Substitutions in an antibody Fv against spore-associated protein A

The starting design is an antibody Fv modelled against the strands and neighbouring loops of spore-associated protein A from Streptomycetaceae.

Target: MNGTYNGSCGAGYSEIDSLDISGYGRTFLTWNKSNGYNCVVTQKYGANDGPVALYYMTAWIQRTADGFEEEDKNLYRHYAGPVYANGRATCINWGGYVDDAPTGAYQFRSHCG

Starting design: VH: EVQLVESGGGLVQPKGSLKLSCAASGFPFRLESMNWVRQAPGKGLEWVARINPLSFGYVTYYADSVKDRFTISRDDSQSMLYLQMNNLKTEDTAMYYCVRGKPDYWGQGTSVTVSS VL: DIQMTQSPASLSASVGETVTITCRASGNIDNRLAWFQQKQGKSPQLLVYNANKLADGVPSRFSGSGSGTQYSLKINSLQPEDFGSYYCQHSYSFPYTFGGGTKLEIK

Computed backbone of the complex, before any changes:
Amino acid sequence: MNGTYNGSCGAGYSEIDSLDISGYGRTFLTWNKSNGYNCVVTQKYGANDGPVALYYMTAWIQRTADGFEEEDKNLYRHYAGPVYANGRATCINWGGYVDDAPTGAYQFRSHCG
Amino acid sequence: EVQLVESGGGLVQPKGSLKLSCAASGFPFRLESMNWVRQAPGKGLEWVARINPLSFGYVTYYADSVKDRFTISRDDSQSMLYLQMNNLKTEDTAMYYCVRGKPDYWGQGTSVTVSS
Amino acid sequence: DIQMTQSPASLSASVGETVTITCRASGNIDNRLAWFQQKQGKSPQLLVYNANKLADGVPSRFSGSGSGTQYSLKINSLQPEDFGSYYCQHSYSFPYTFGGGTKLEIK
Repeated sequence: MNGTYNGSCGAGYSEIDSLDISGYGRTFLTWNKSNGYNCVVTQKYGANDGPVALYYMTAWIQRTADGFEEEDKNLYRHYAGPVYANGRATCINWGGYVDDAPTGAYQFRSHCG
Repeated sequence: EVQLVESGGGLVQPKGSLKLSCAASGFPFRLESMNWVRQAPGKGLEWVARINPLSFGYVTYYADSVKDRFTISRDDSQSMLYLQMNNLKTEDTAMYYCVRGKPDYWGQGTSVTVSS
Repeated sequence: DIQMTQSPASLSASVGETVTITCRASGNIDNRLAWFQQKQGKSPQLLVYNANKLADGVPSRFSGSGSGTQYSLKINSLQPEDFGSYYCQHSYSFPYTFGGGTKLEIK
């Protein structure tokens, strides 16, 4: 089971990492080298991505250096996000969640540069 | 309706310890970031600590004034927020508020007095 | 750390007047600013978040504005229930610091 990044971060953003959310979905980290921003999108896949299914979903990003934090948290059919942070010359924390997964998927002190 | 009810405050001697509790109800506690904020008598507000929810991996943050002495924690199954306060100082004397979000809802507070 | 300088520290005004309270941040906080009202003996209550968005149930005579490092809370046509203390707080970076407060008193 795999998910493909849907492009919701917009032009200039390319996937650089992703994490599986216990088979419920996948959260994607992207980067725009021209402006130095990272962006996170969390997408359902598999049995949890139905045409009428609404799930509580999150996408989030934080800078480790100063704790800047953005979150998109709501009932969604397909994806949460995009959420952005200037990630130039810093490490980030990032992740996402799809209800009713037993835990979120996240990574700390990631992609320092 | 949203409720945050703090307890566990009291009088304690310097270098003592105290654990504050906050019982939450009326909202999906497991999905919210939670904070402690304090207000010394006759003074302004000071943010103390924050804990993110499960979806953020339960990350914790502290003000420098309390780092390494205080520990914020949560129990999502019981909708409880905690603040373990160790090595207390007189300057920790304050009303302590349990606060949801960034922040958006405040409890009524529990009073802590650190005095010899 | 980003420091919040709030002014004035105290303010006297009459019912029906319009007042403005300001906060200056020592660095850019990109609209991650909230305003709180604290009535004597009570806990703070959220008025404005993200610089210019009213919290649920807050009267429209309250408004927030600003960007970058400079922010304001405006209260049009003061009512008796508006007297108390007001605080700004940023949530851009840790620590989430508060302004020093503004005590709004009836003239």

Every structure and binding outcome here is computed; nothing is measured. Binder residues carry H: (heavy chain) or L: (light chain), while target residues have no prefix. Numbering runs sequentially along each chain rather than by an antibody scheme.

CDR-H2 lies against Trp60, Tyr97 and Phe108, CDR-H1 reaches Tyr56, and the light chain covers Asp66 through Phe68. Salt bridges include H:Glu32 with Lys73 and H:Arg50 with Glu69. Each mutant is made from, and compared with, the best design so far.

1. H:Arg30 in CDR-H1 forms a salt bridge with Asp99, and H:Phe56 in CDR-H2 rests against Trp60, Glu69 and Glu71. Do H:R30L and H:F56M make this a weaker binder? Prediction: No, a stronger one, and both are kept. H:Leu30 grazes Tyr97, H:Met56 meets Trp60 and Glu71, and H:Leu54 settles against Tyr97. Better nonpolar packing may outweigh the lost salt bridge and backbone hydrogen bonds lost elsewhere, but neither substitution can be credited alone.

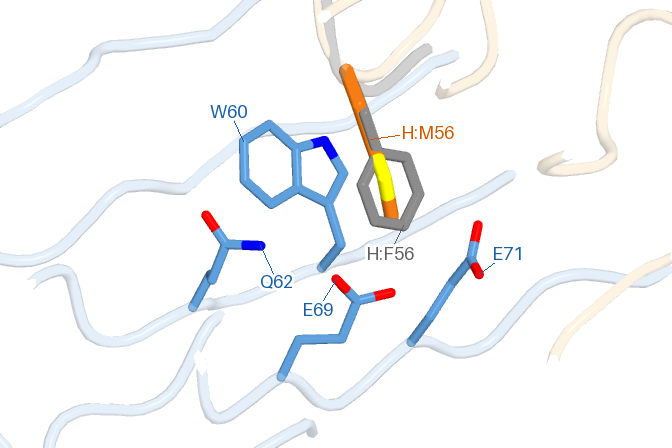
H:F56M near Trp60, Glu69 and Glu71, with the old side chain gray, the new one orange and target residues blue. Only one of the repeated predictions is pictured each time, with dashes for its possible hydrogen bonds; some don't hold up in repeat predictions, and the text doesn't count them.

2. H:Ser55 in CDR-H2 touches Tyr97 and makes a backbone hydrogen bond with Trp60. Would you expect H:S55Y to loosen the binder's hold? Prediction: No, it tightens it and is carried forward. The tyrosine lies against Thr58, Trp60 and Tyr97 and hydrogen-bonds to Glu71, while H:Leu31 regains a backbone bond with Lys73. The ring probably covers strand surface that serine leaves exposed.

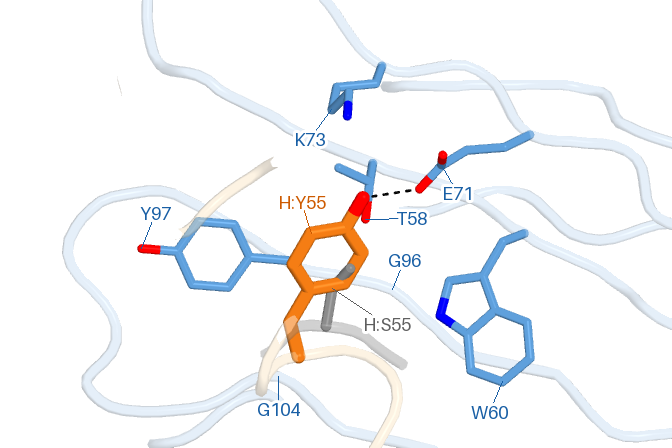
H:S55Y among Thr58, Trp60, Glu71 and Tyr97.

3. H:Pro53 in CDR-H2 has no lasting contact with the target. Should H:P53S be avoided? Prediction: Yes, binding drops. Serine finds no consistent partner either, and its neighbours actually gain hydrogen bonds, so contacts do not explain the loss. Proline's rigidity may help shape the loop.

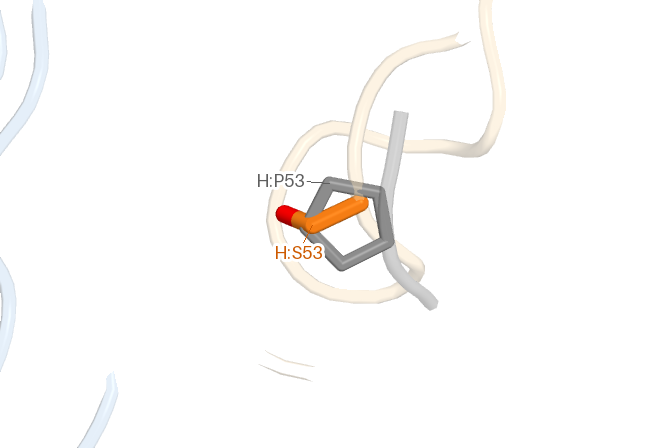
H:P53S, with no target residue near enough to show.

4. L:Arg32 in CDR-L1 leans on Phe68 and forms a salt bridge with Glu70. Is the L:R32N mutant going to bind worse? Prediction: No, about equally, so arginine stays. Asparagine only brushes Phe68 and loses the bridge, which may be worth little because water competes for such charges.

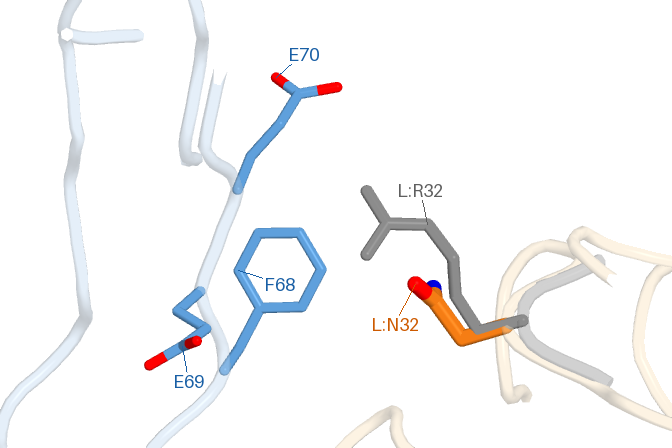
L:R32N beside Phe68, Glu69 and Glu70.

5. H:Pro53 lacks a steady partner, whereas H:Tyr55 engages Thr58, Trp60, Glu71 and Tyr97. Is the mutant with H:P53S and H:Y55S a poorer binder than the best design so far? Prediction: Yes, a poorer binder. H:Ser53 skims Glu71, and H:Ser55 hydrogen-bonds to Thr58 and Trp60. These bonds may not replace the ring, although H:P53S is already unfavourable alone.

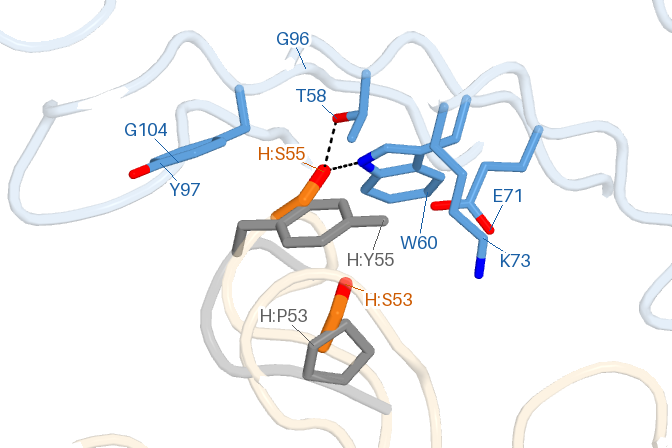
H:Y55S and H:P53S, shown with Thr58, Trp60, Glu71 and Tyr97.

6. H:Lys102 in CDR-H3 has no stable contact at this stage, and L:Ser93 in CDR-L3 touches Asp66. Do H:K102V and L:S93D make this a weaker binder? Prediction: Yes, far weaker. The Fv cannot be placed reliably, so its new contacts are unknown. Removing a positive charge and adding a negative one plausibly suits this acidic surface badly.

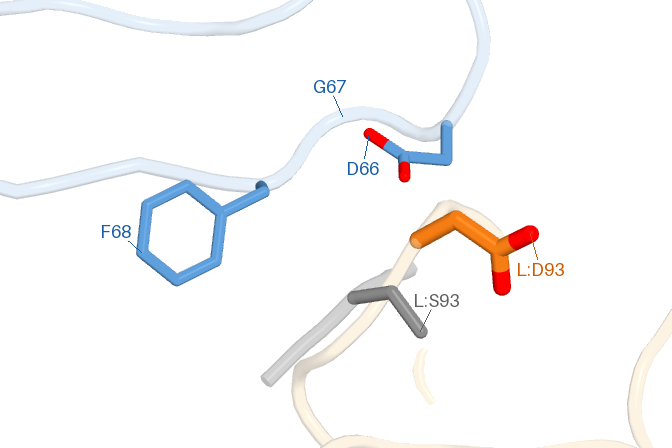
L:S93D with Asp66, Gly67 and Phe68.

7. In CDR-H2, H:Asn52 currently has no regular partner, while H:Tyr55 spans Thr58, Trp60, Glu71 and Tyr97. Would you expect H:N52T with H:Y55S to loosen the hold? Prediction: Yes, it loosens. H:Thr52 gains no contact, and H:Ser55 manages only Tyr97 and a backbone bond with Trp60. Losing the ring is a likely cause, though it is not isolated here.

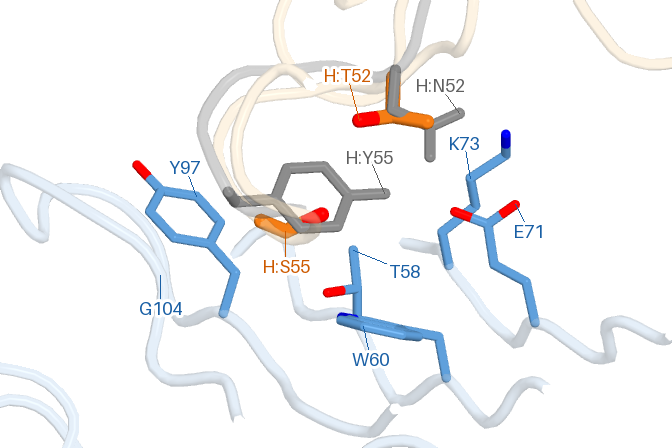
H:Y55S and H:N52T, shown with Thr58, Trp60, Glu71 and Tyr97.

8. H:Leu31 in CDR-H1 touches Tyr56 and Tyr97 and has a backbone bond with Lys73; H:Asn52 remains unengaged. Should H:L31H with H:N52T be avoided? Prediction: Not necessarily; the pair is neutral, and it is not kept. Histidine retains only Tyr56, H:Pro28 leaves that residue, and threonine adds no contact. The lost contacts may be minor, or the substitutions may offset each other.

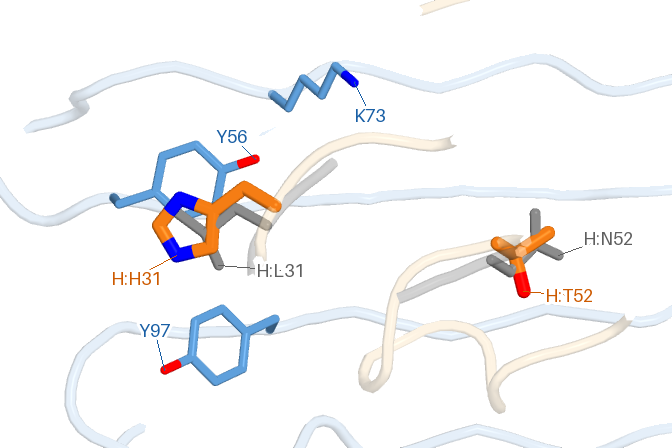
H:L31H and H:N52T, shown with Tyr56, Lys73 and Tyr97.

9. H:Tyr55 covers the Trp60 patch and bonds to Glu71, while nearby H:Gly57 just reaches Tyr106 and Phe108. Is the mutant with H:Y55T and H:G57S going to bind worse? Prediction: Yes, far worse. Threonine has only Tyr97 and a backbone bond with Trp60, while serine presses against Tyr106 and Phe108. Losing glycine's backbone freedom may compound the loss of the ring.

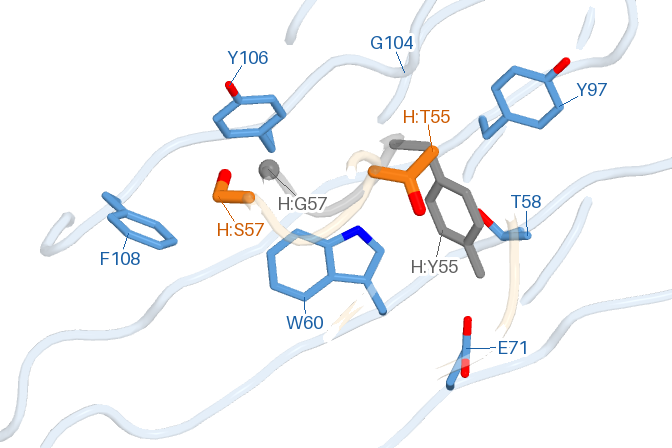
H:Y55T and H:G57S near Trp60, Tyr97, Tyr106 and Phe108.

10. H:Leu31 contacts Tyr56, Lys73 and Tyr97, and H:Val59 in CDR-H2 sits against Phe108. Do H:L31H and H:V59A make this a weaker binder? Prediction: No, a stronger one, and both are kept. Histidine rests on Tyr56, and alanine still meets Phe108. Since H:L31H was part of a neutral pair earlier, the smaller alanine may be what helps, but it is never tested alone and the contacts do not explain the gain.

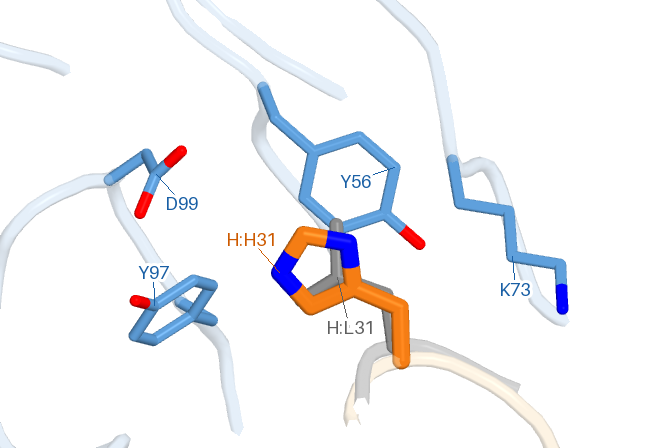
H:L31H near Tyr56, Lys73, Tyr97 and Asp99.

11. H:Tyr55 lies across Thr58, Trp60, Glu71 and Tyr97, and L:Ser93 adjoins Asp66. Would you expect H:Y55G with L:S93F to loosen the hold? Prediction: Yes, it loosens greatly. Glycine makes only a backbone bond with Trp60, and phenylalanine touches Asp66 and Phe68. Hydrogen bonds to Gln62, Arg63 and Asp66 vanish, suggesting a disturbance across both binder chains.

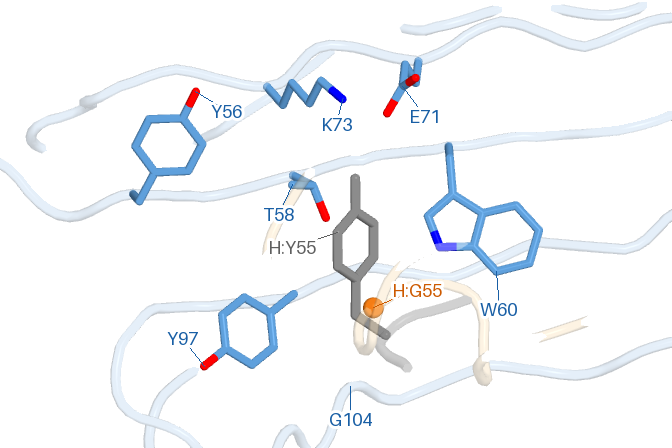
H:Y55G among Thr58, Trp60, Glu71 and Tyr97.

12. L:Ser93 sits against Asp66 in a target loop. Should L:S93F alone be avoided? Prediction: Yes, binding drops. Phenylalanine adds contact with Phe68, but L:Tyr92 loses its hydrogen bond to Arg63, perhaps displaced by its bulkier neighbour. The steeper fall in the previous mutant implies that H:Y55G does further harm.

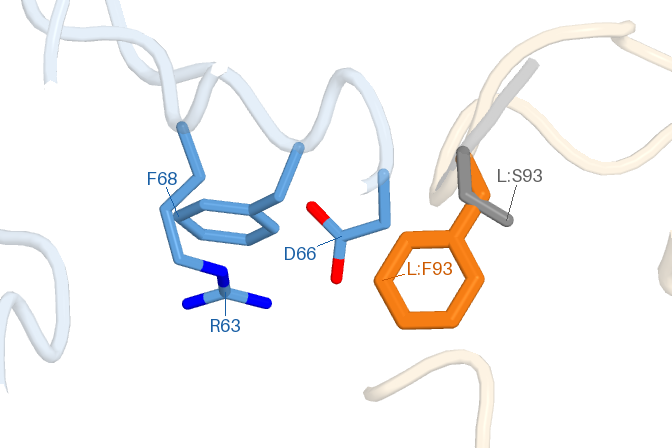
L:S93F beside Arg63, Asp66 and Phe68.

13. L:Tyr92 in CDR-L3 hydrogen-bonds to Arg63 and lies against Phe68. Is the L:Y92L mutant going to bind worse? Prediction: Yes, far worse. Leucine still touches Phe68 but cannot make the bond, so nonpolar contact alone appears insufficient.

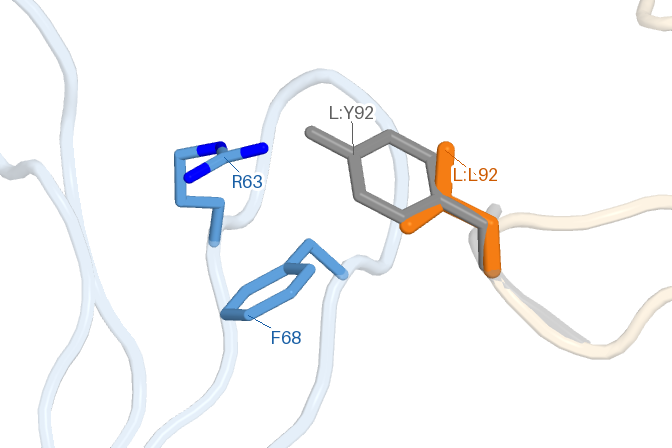
L:Y92L with Arg63 and Phe68.

14. H:Tyr55 and H:Met56 both rest on Trp60, with the tyrosine also reaching Thr58, Glu71 and Tyr97. Is the mutant with H:Y55S and H:M56G a poorer binder than the best design so far? Prediction: Yes, a much poorer one. No dependable bound arrangement emerges, so its contacts cannot be read. Shrinking both side chains probably strips away the packing around Trp60.

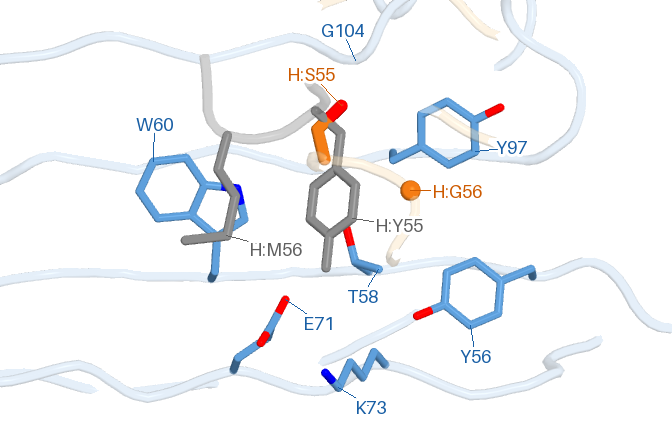
H:Y55S and H:M56G, shown with Thr58, Trp60, Glu71 and Tyr97.

15. L:Tyr92 engages both Arg63 and Phe68. Does L:Y92K make this a weaker binder? Prediction: Yes, far weaker. Lysine keeps the Phe68 contact and loses the Arg63 bond. Charge repulsion may contribute, but leucine's similar result points to the missing ring and hydroxyl.

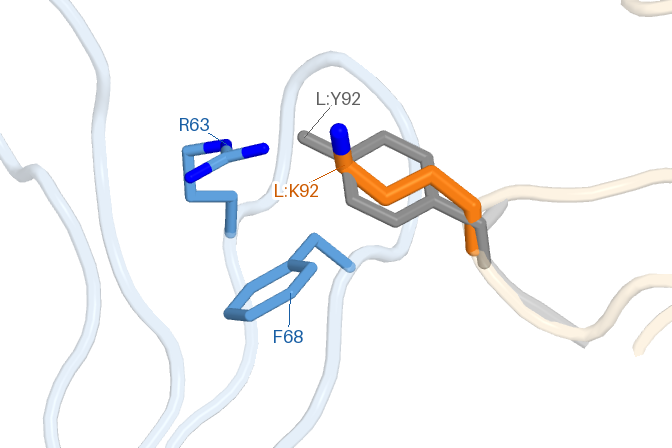
L:Y92K beside Arg63 and Phe68.

16. H:Tyr55 covers Thr58, Trp60 and Tyr97 and hydrogen-bonds to Glu71. Would you expect H:Y55T alone to loosen the hold? Prediction: Yes, it loosens. Threonine touches only Tyr97 and Gly104 and seems too short to span the patch. The larger loss in mutant 9 hints that H:G57S has its own cost, although the parent designs differ.

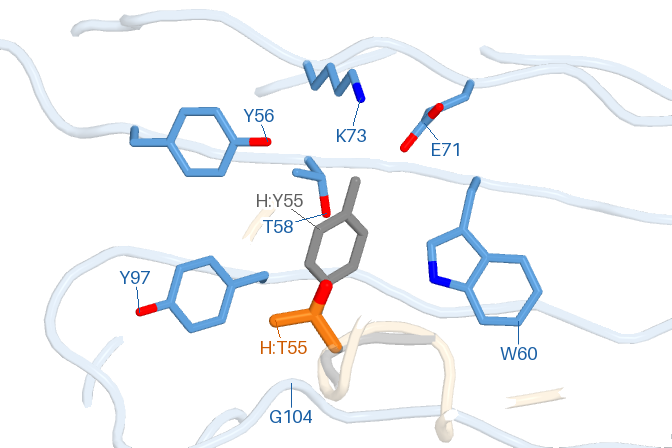
H:Y55T near Trp60, Glu71, Tyr97 and Gly104.

The best design overall is mutant 10, which carries H:R30L, H:L31H, H:S55Y, H:F56M and H:V59A. It is predicted to bind far better than the starting design, with a confidently modelled interface.

Final design: VH: EVQLVESGGGLVQPKGSLKLSCAASGFPFLHESMNWVRQAPGKGLEWVARINPLYMGYATYYADSVKDRFTISRDDSQSMLYLQMNNLKTEDTAMYYCVRGKPDYWGQGTSVTVSS VL: DIQMTQSPASLSASVGETVTITCRASGNIDNRLAWFQQKQGKSPQLLVYNANKLADGVPSRFSGSGSGTQYSLKINSLQPEDFGSYYCQHSYSFPYTFGGGTKLEIK

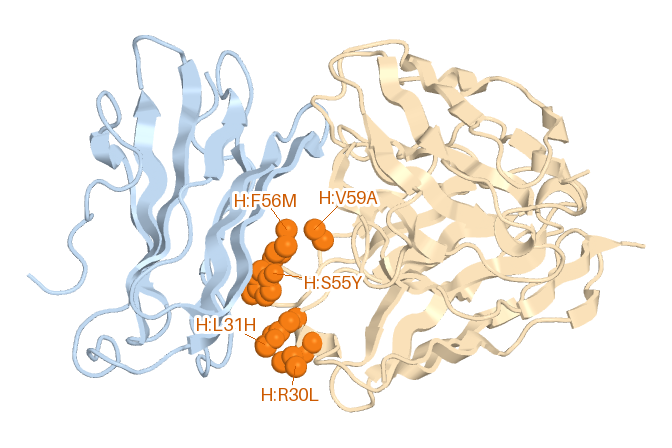
The final complex, with the target pale blue, the binder pale orange and side chains that differ from the start as orange spheres.

Against this target, the predictions favour tyrosines that both pack and hydrogen-bond: H:Tyr55 over Thr58, Trp60 and Tyr97, bonded to Glu71, and L:Tyr92 against Phe68, bonded to Arg63. Around them, they favour H:Met56 on Trp60, H:His31 on Tyr56, a small H:Ala59 on Phe108 and an uncharged H:Leu30, though these gains come only from paired substitutions. Complementary charges complete the modelled interface, with H:Arg50 and H:Lys102 at Glu69 and H:Glu32 at Lys73, while the bridge from L:Arg32 to Glu70 appears dispensable.

The predictions argue against shrinking H:Tyr55, replacing L:Tyr92 with a nonaromatic residue, giving up the rigid H:Pro53 or adding bulk at L:Ser93. On the less direct evidence of paired substitutions, they also favour keeping H:Gly57 and avoiding a more negative binder surface opposite Asp66 and Glu69.